The target is a DUF2513 domain-containing protein from Acetobacteraceae.

Target sequence: MRRDMDLVRQLLLKLEGIEKGPHDVLLIGGNSEEVAVDGRTSDEIYFHLTKIEEAGFLERVGGGAMTAVTFRALSWKGQEFLDTIRDDSIWKKTKEKAGSASFDILAAVAKAVIKDRIKSLTGLDIG

Starting binder sequence: SPLDVPLVRFDERRLRAAAQGGPEARERLVDEVEREFVEEFGIDNAVSREAFREVARSAIRALA

In silico complex, binder last:
């Protein structure tokens, strides 16, 4: 199964939106309503959840289950990645420029798209 | 699928207490979590019960 970065983005948004207390450890599987995406199977969703975890985007607690992911919250790295691609227009432009790429390449392209937009709107070159 | 389930929440302090309480305390929590999962999700077969137990064991081990 190939990574689908649109699904990764959608799952990160859903995971961020889960309410939790300070002592909660979350267990979520591909069948959970909280991560249901129209037109996606539970196997597709689970595969992408494992890739999100593997990328270090989740604050982990322990070893993975065969059919569920156990975590505390989005990690700092996961939150920063989501923040670079959260905006629909940034994401669309990022995909146009990067195509199918690694998380690191997508983040770098998304940051460049953000910088170009700021320069076009304000004249500031933020590096 | 053995985990056609909604989101499950564990209390981290509960997991840590079991992890620190020795083998008997850990097994008690695994039994409790299995029962709680079966009751909450309505999935009760041998494969699903073992999957629930293994998830509980992994979570407890992580907080050891």
């Amino acid at each position: 199964m190939r990574r689908d970065m649109d699904l990764v983005r959608q799952l990160l948004l859903k995971l961020e939106g889960i309410e939790k207390g300070p002592h909660d450890v979350l267990l979520i599987g591909g069948n959970s309503e909280e991560v249901a995406v129209d037109g996606r199977t539970s196997d597709e969703i689970y595969f992408h959840l494992t890739k999100i975890e593997e990328a270090g985007f989740l604050e982990r607690v322990g070893g993975g289950a065969m059919t569920a992911v156990t975590f505390r919250a989005l990690s700092w790295k996961g939150q920063e990645f989501l923040d670079t691609i959260r905006d629909d227009s940034i994401w669309k432009k990022t995909k146009e420029k990067a195509g199918s790429a690694s998380f690191d390449i997508l983040a770098a392209v998304a940051k460049a798209v953000i910088k170009d937009r700021i320069k076009s709107l304000t004249g500031l070159d933020i590096g | 699928s053995p985990l056609d389930v909604p989101l499950v929440r564990f209390d981290e302090r509960r997991l840590r207490a079991a992890a620190q309480g020795g083998p008997e305390a850990r097994e008690r929590l695994v039994d409790e979590v299995e029962r709680e999962f079966v009751e909450e999700f309505g999935i009760d077969n041998a494969v699903s019960r073992e999957a629930f137990r293994e998830v509980a064991r992994s979570a407890i081990r992580a907080l050891a």

Every structure and every verdict on binding here comes from computation, and none from measurement.

The first mutant puts tryptophan in place of Val47, a binder loop residue with no lasting contact with the target. Would this edit make the binder better?

Prediction: Probably not; it looks unchanged. Trp47 finds no steady partner either, so its large ring seems to add nothing here. The starting binder remains the parent sequence, the best design so far and the one that receives the next edit.

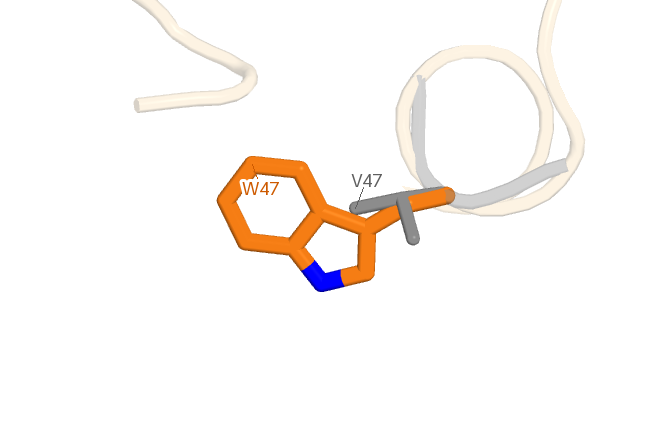
Tryptophan in place of Val47, with the old side chain gray and the new one orange; target residues, blue in these close-ups, are too distant to appear here. Dashes in these pictures mark polar contacts in a single prediction; only those that persist from model to model count as bonds in the text.

Now take tyrosine in place of Leu7 and threonine in place of Asp11. Leu7, in a binder loop, rests against the target's Leu26, Ile28 and Glu34, while Asp11, on the binder's strand, grazes target His23. Would one anticipate this mutant to bind less well than the parent sequence?

Prediction: Yes, much weaker binding is anticipated. The binder has no reliable placement on the target. Tyrosine may be too bulky for leucine's largely hydrophobic niche, but either edit could be responsible.

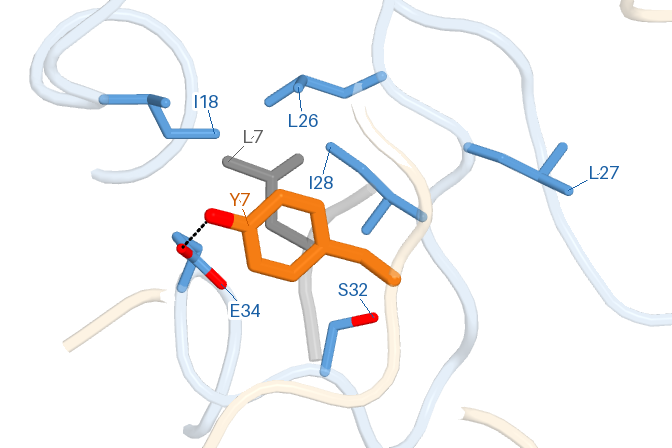
Tyrosine in place of Leu7, near target Leu26, Ile28 and Glu34.

Consider asparagine in place of Val8, a strand residue whose backbone hydrogen-bonds to that of target Leu27. True or false: this mutant binds less tightly than the parent sequence?

Prediction: True, it is expected to bind far less tightly, and no convincing complex forms. Asparagine has the same backbone groups, but branched valine is much more at home in a strand, so the edit probably undermines the shape needed for pairing.

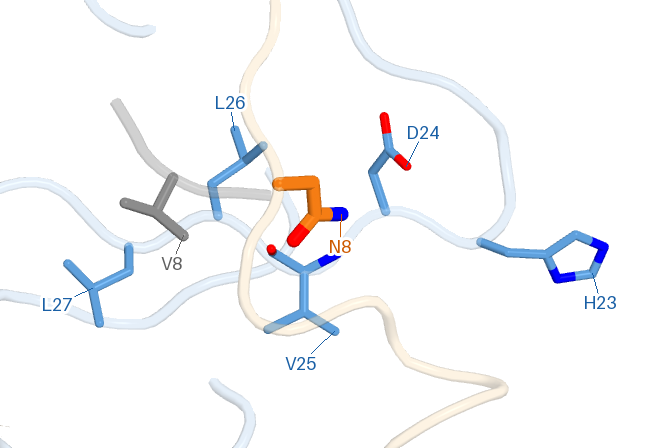
Asparagine in place of Val8, beside the target stretch from His23 to Leu27.

Along the same strand, put aspartate in place of Arg9 and leucine in place of Phe10. Arg9 forms a salt bridge with target Asp24, hydrogen-bonds to the backbone of target Glu19 and leans on target Leu26. Phe10 pairs its backbone with target Val25 and lies against target Leu27. Weaker or stronger?

Prediction: Much weaker, with no dependable binding position in the model. Aspartate would face the target's Asp24 with a like charge, and leucine offers less surface than phenylalanine. Either could contribute.

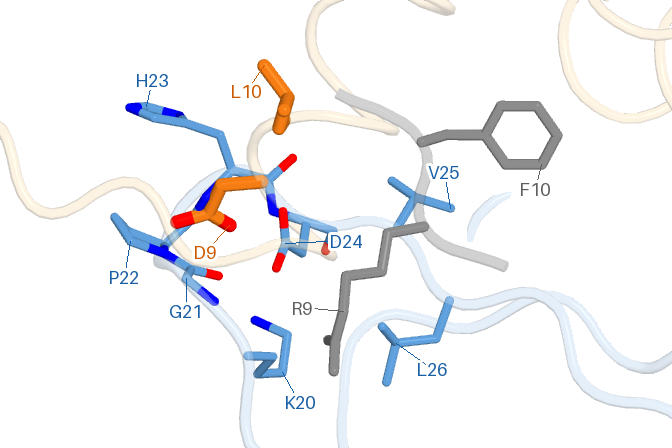
Aspartate in place of Arg9 and leucine in place of Phe10, with target residues Lys20 through Leu26.

Next comes alanine in place of Val5, a loop residue that hydrogen-bonds through its backbone to target Ser32. Would this make the binder better?

Prediction: Probably, yes, and by a large margin. Ala5 only brushes the target's Asn31 and Ser32, but binder Phe52 now meets target Leu27, and binder Ser58 hydrogen-bonds to the backbone of target Gly63. A smaller loop residue may let the binder's third helix settle against the target. This mutant becomes the parent sequence.

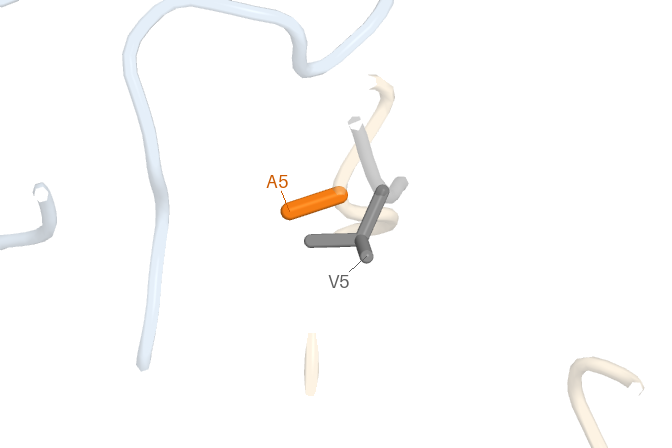
Alanine in place of Val5, with no target residue near enough to draw.

Suppose we put histidine in place of Glu12 and aspartate in place of Val55. Glu12, in the first helix, touches the target's His23 and Val25, shares a backbone hydrogen bond with that histidine, and forms a salt bridge with target Arg72. Val55, in the third helix, sits against target Leu27. Should we anticipate poorer binding than the parent sequence gives?

Prediction: Yes, far poorer binding is anticipated, and the binder's position becomes uncertain. Losing the salt bridge and pressing a charge against leucine are both plausible causes.

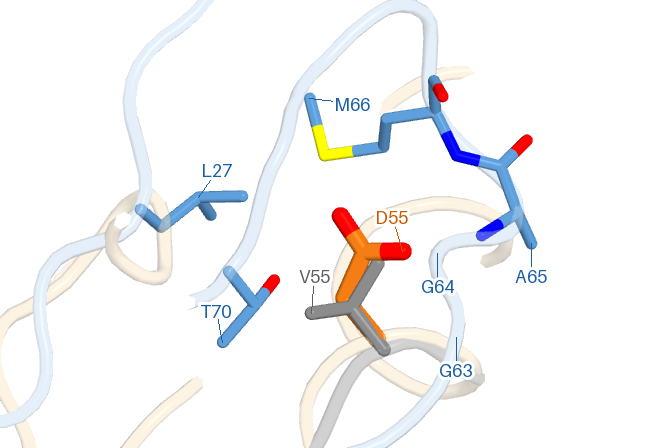
Aspartate in place of Val55, near target Leu27, Met66 and Thr70.

Try alanine in place of Leu3, a loop residue in glancing contact with target Thr67. True or false: the mutant binds less tightly than the parent sequence?

Prediction: True, its computed binding is weaker. Ala3 makes backbone hydrogen bonds with the target's Gly30 and Asn31 and touches its Asp43 and Tyr46. However, the binder shifts, and its Asp4, Val8 and Phe10 lose their packing against target Asn31, Leu27 and Val25, respectively. The new contacts apparently fail to repay those losses.

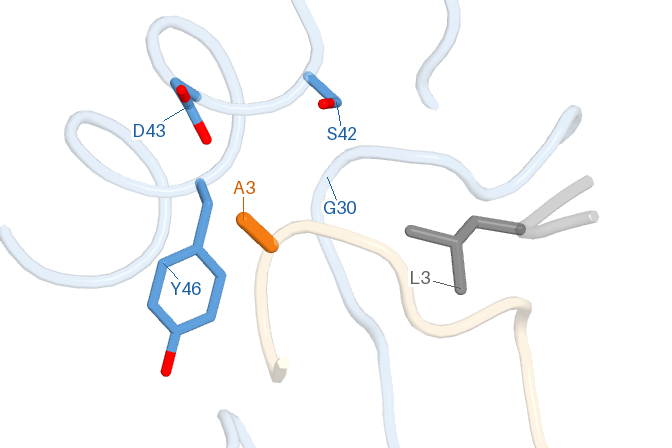
Alanine in place of Leu3, with target Gly30, Ser42, Asp43 and Tyr46.

Here is isoleucine in place of Leu7, together with valine in place of Glu54. Leu7 nestles among the target's Leu26, Ile28 and Glu34; Glu54, in the third helix, has no regular target partner. Weaker or stronger?

Prediction: Much weaker, with no trustworthy arrangement of the modelled pair. Isoleucine branches closer to the backbone and may fit leucine's niche poorly, while valine may destabilize the helix. This mutant cannot separate the two effects.

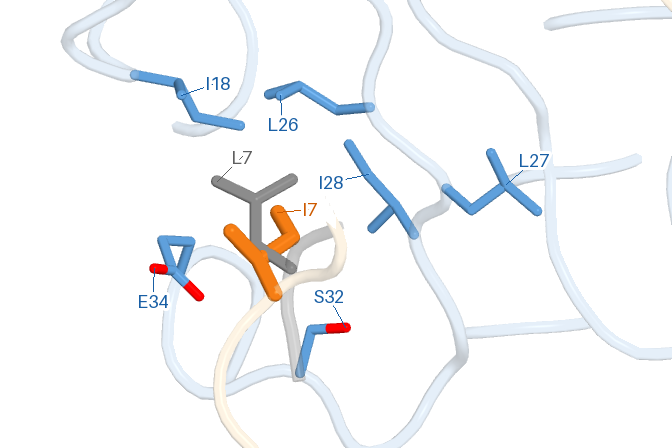
Isoleucine in place of Leu7, near target Leu26, Ile28 and Glu34.

Now put glutamate in place of Asp4, a loop residue lying against target Asn31, and glutamine in place of Glu50, a third-helix residue without steady target contact. Would these edits improve the binder?

Prediction: Probably not; it looks far worse. Glu4 only skims target Asn31, Gln50 finds no partner, and the binder moves. Its Glu12 and Ser58 gain contact with target Arg72 and Met66, but its Leu7, Phe10 and Phe52 lose their packing with target Ile28, Val25 and Leu27, respectively. That hydrophobic loss is the likely cost, whichever edit causes it.

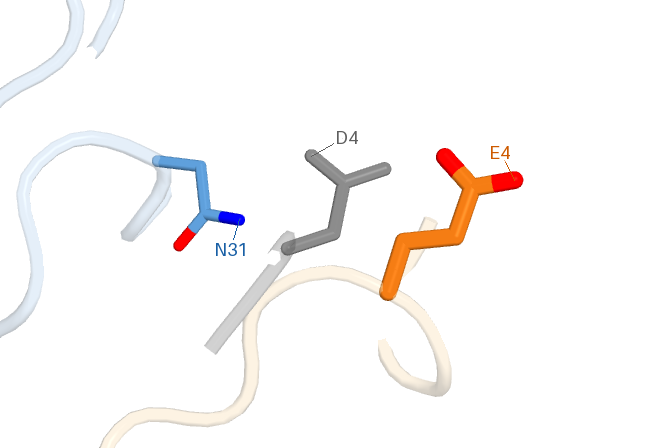
Glutamate in place of Asp4, beside target Asn31.

Within the third helix, take isoleucine in place of both Phe52 and Ala59. Phe52 rests on target Leu27, and Ala59 just reaches target Val61. Would one anticipate weaker binding than with the parent sequence?

Prediction: No; one would anticipate better binding. Ile59 fits against the target's Val61 and Thr70, while Ile52 keeps only slight contact with target Leu27. Binder Glu12 and Leu15 also lose packing with target His23 and Val25. Filling the space beside Val61 may outweigh these losses, though neither edit is tested alone. Both pass into the parent sequence.

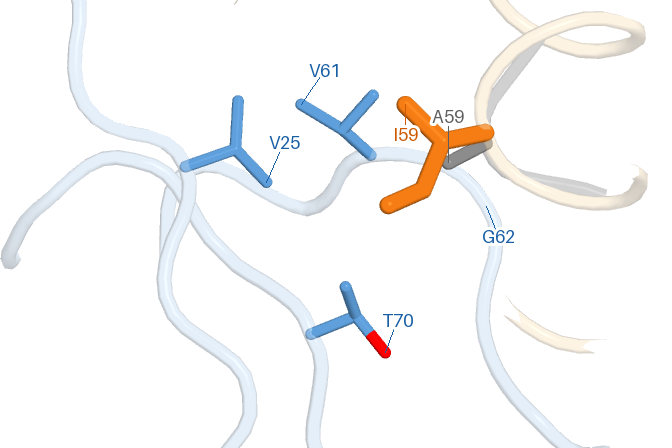
Isoleucine in place of Ala59, with target Val25, Val61, Gly62 and Thr70.

In the binder's loops, consider proline in place of Asp4 and tryptophan in place of Val47. Asp4 now only grazes target Asn31, and Val47 still lacks a stable contact. True or false: this mutant binds less tightly than the parent sequence?

Prediction: False; predicted binding is roughly equal. Pro4 brushes the target's Asn31 and Glu33, Trp47 remains unengaged, and binder Ala5 gains a backbone hydrogen bond to target Ser32. Neither new side chain seems to bury much surface, and neither is kept.

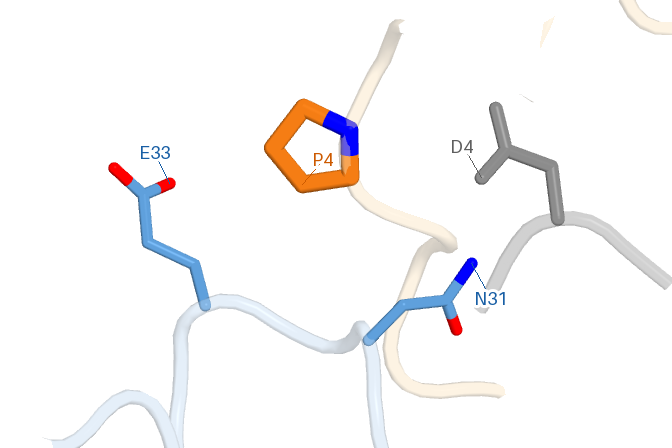
Proline in place of Asp4, near target Asn31 and Glu33.

The next mutant has lysine in place of Ile59 and valine in place of Leu63. Both original residues press on target Val61 from the third helix, and Ile59 also meets target Thr70. Weaker or stronger?

Prediction: Much weaker, and the modelled binder finds no settled position. Lysine brings a charge to a hydrophobic contact and valine shortens the helix's reach, so either may spoil the fit.

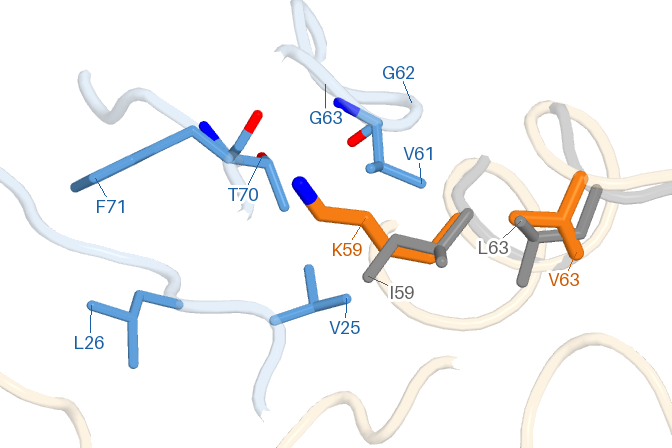
Lysine in place of Ile59 and valine in place of Leu63, near target Val25, Val61 and Thr70.

Now combine tryptophan in place of Val47 with glutamine in place of Ala51. Val47 has no consistent target contact from its loop, while Ala51, in the third helix, lies against target Met66. Would this pair make the binder better?

Prediction: Probably, yes. Trp47 now lies across the target's Leu27, Ile28, Gly29 and Ala68, while Gln51 hardly meets target Met66. The backbones of binder Leu3 and Ala5 gain hydrogen bonds to target Asn31 and Ser32, and binder Arg9 closes on target Asp24, although binder Ala62 leaves target Val61. Since Trp47 brings no benefit in the mutants that retain Ala51, glutamine may help the ring find its seat, but Gln51 is never tested alone. Both edits join the parent sequence.

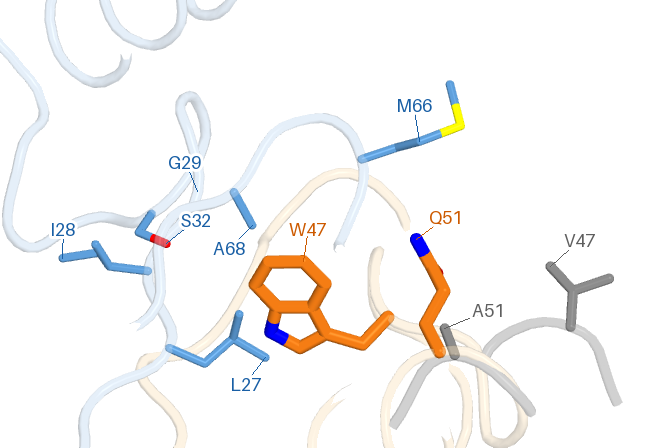
Tryptophan in place of Val47 and glutamine in place of Ala51, with target Leu27, Ile28, Gly29, Met66 and Ala68.

Return to the strand for asparagine in place of Asp11, which only lightly touches target His23. Would one anticipate this mutant to bind less well than the parent sequence?

Prediction: Yes, much weaker binding is anticipated, with no credible bound arrangement. So slight a contact does not explain the result. Perhaps aspartate's charge stabilizes the start of the binder's first helix.

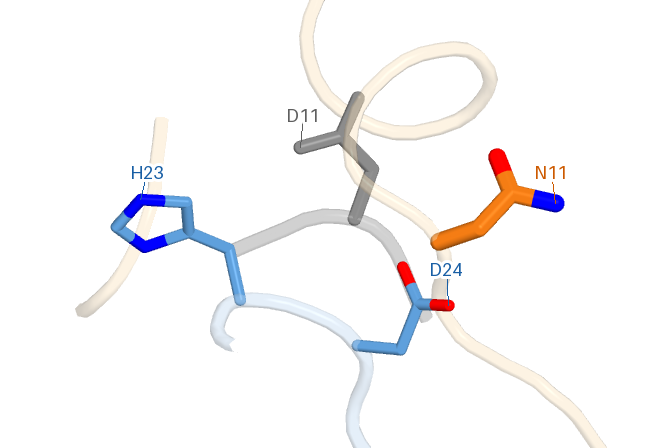
Asparagine in place of Asp11, beside target His23 and Asp24.

Take proline in place of Asp4, this time alone. The loop aspartate skims the target's Asn31 and Glu33. True or false: the mutant binds less tightly than the parent sequence?

Prediction: False; computed binding is about the same. Pro4 makes only faint contact with target Asn31, suggesting that this peripheral position can accommodate a rigid ring. The parent sequence keeps Asp4.

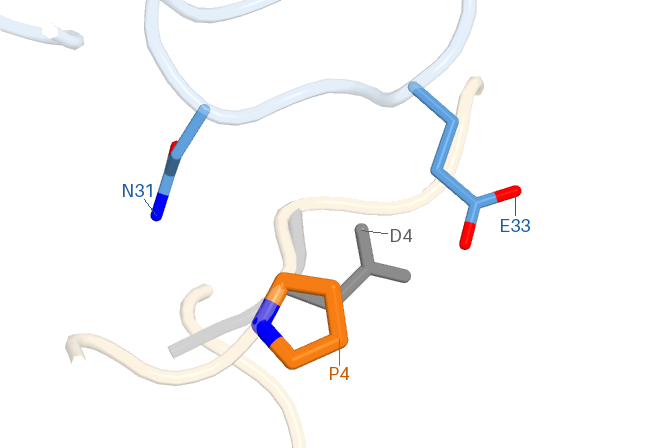
Proline in place of Asp4, with target Asn31 and Glu33.

Consider phenylalanine in place of Arg9 and aspartate in place of Glu12. From the strand, Arg9 engages the target's Glu19 backbone and forms a salt bridge with its Asp24. From the first helix, Glu12 engages the target's His23 backbone and Val25 and forms a salt bridge with its Arg72. Weaker or stronger?

Prediction: Much weaker, and the model cannot place the binder with any assurance. Phenylalanine cannot reproduce arginine's polar contacts, and aspartate may be too short to reach Arg72, so both salt bridges may be at risk.

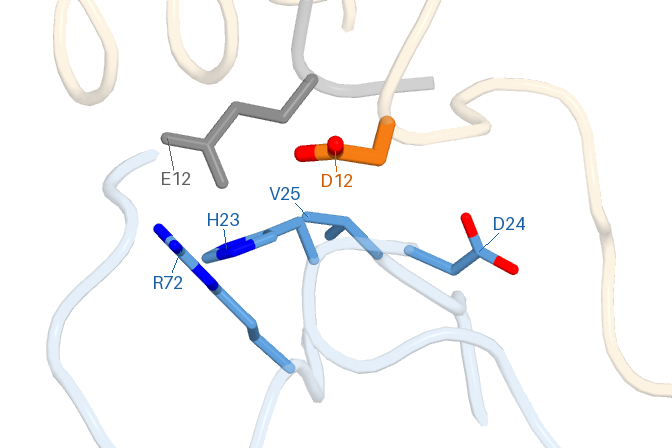
Aspartate in place of Glu12, near target His23, Asp24, Val25 and Arg72.

Now put asparagine in place of Ala5 and tyrosine in place of Glu12. In its loop, Ala5 touches target Asn31 and hydrogen-bonds through its backbone to that residue and target Ser32. Glu12 holds the target's His23, Val25 and Arg72 as before. Would these edits make the binder better?

Prediction: Probably not; it looks worse. Asn5 keeps the hydrogen bonds, adds another to the backbone of target Asn31, and extends its packing to target Gly29 and Ser32. Tyr12 retains the backbone bond and lies against the target's His23, Val25 and Arg72, but the salt bridge is gone. Binder Leu7 and Val8 lose packing with target Ile28 and Leu27, and binder Arg9 leans on target Leu26 instead of Asp24. The lost charge pair and looser packing probably outweigh the gains, though neither edit can be singled out. The parent sequence stands.

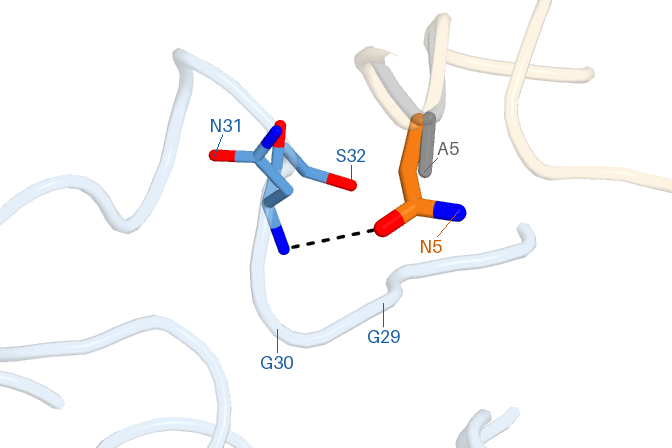
Asparagine in place of Ala5, with target Gly29, Gly30, Asn31 and Ser32.

The best design overall carries Ala5, Trp47, Gln51, Ile52 and Ile59. Its interface is modelled with confidence, and it is predicted to bind far better than the starting binder.

Final sequence: SPLDAPLVRFDERRLRAAAQGGPEARERLVDEVEREFVEEFGIDNAWSREQIREVARSIIRALA

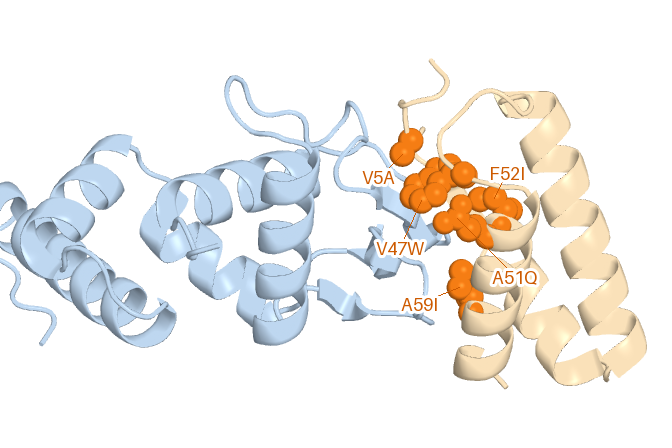
The whole final complex, with the target pale blue, the binder pale orange and the side chains that differ from the start as orange spheres.

What, then, does this target want? The predictions favor a binder strand that pairs with the target's Val25 and Leu27, using strand-forming hydrophobic residues such as Val8 and Phe10, with Leu7 alongside on target Leu26 and Ile28. They favor long, complementary charged side chains nearby: Arg9 for target Asp24 and Glu12 for target Arg72. They also favor keeping binder Asp11, despite its slight contact.

Around that strand, the preferred binder has a small alanine at position 5, beside target Asn31 and Ser32, and a hydrophobic helix face, with Val55 on target Leu27 and Ile59 and Leu63 on target Val61. Binder Trp47 adds a broad contact when accompanied by Gln51.

The predictions argue against asparagine at binder position 8 or 11, and against edits that gain peripheral contacts while loosening the strand's packing. Less certainly, because the evidence comes from paired edits, they discourage reshaping Leu7, disturbing either salt bridge or placing a charge on the hydrophobic helix face.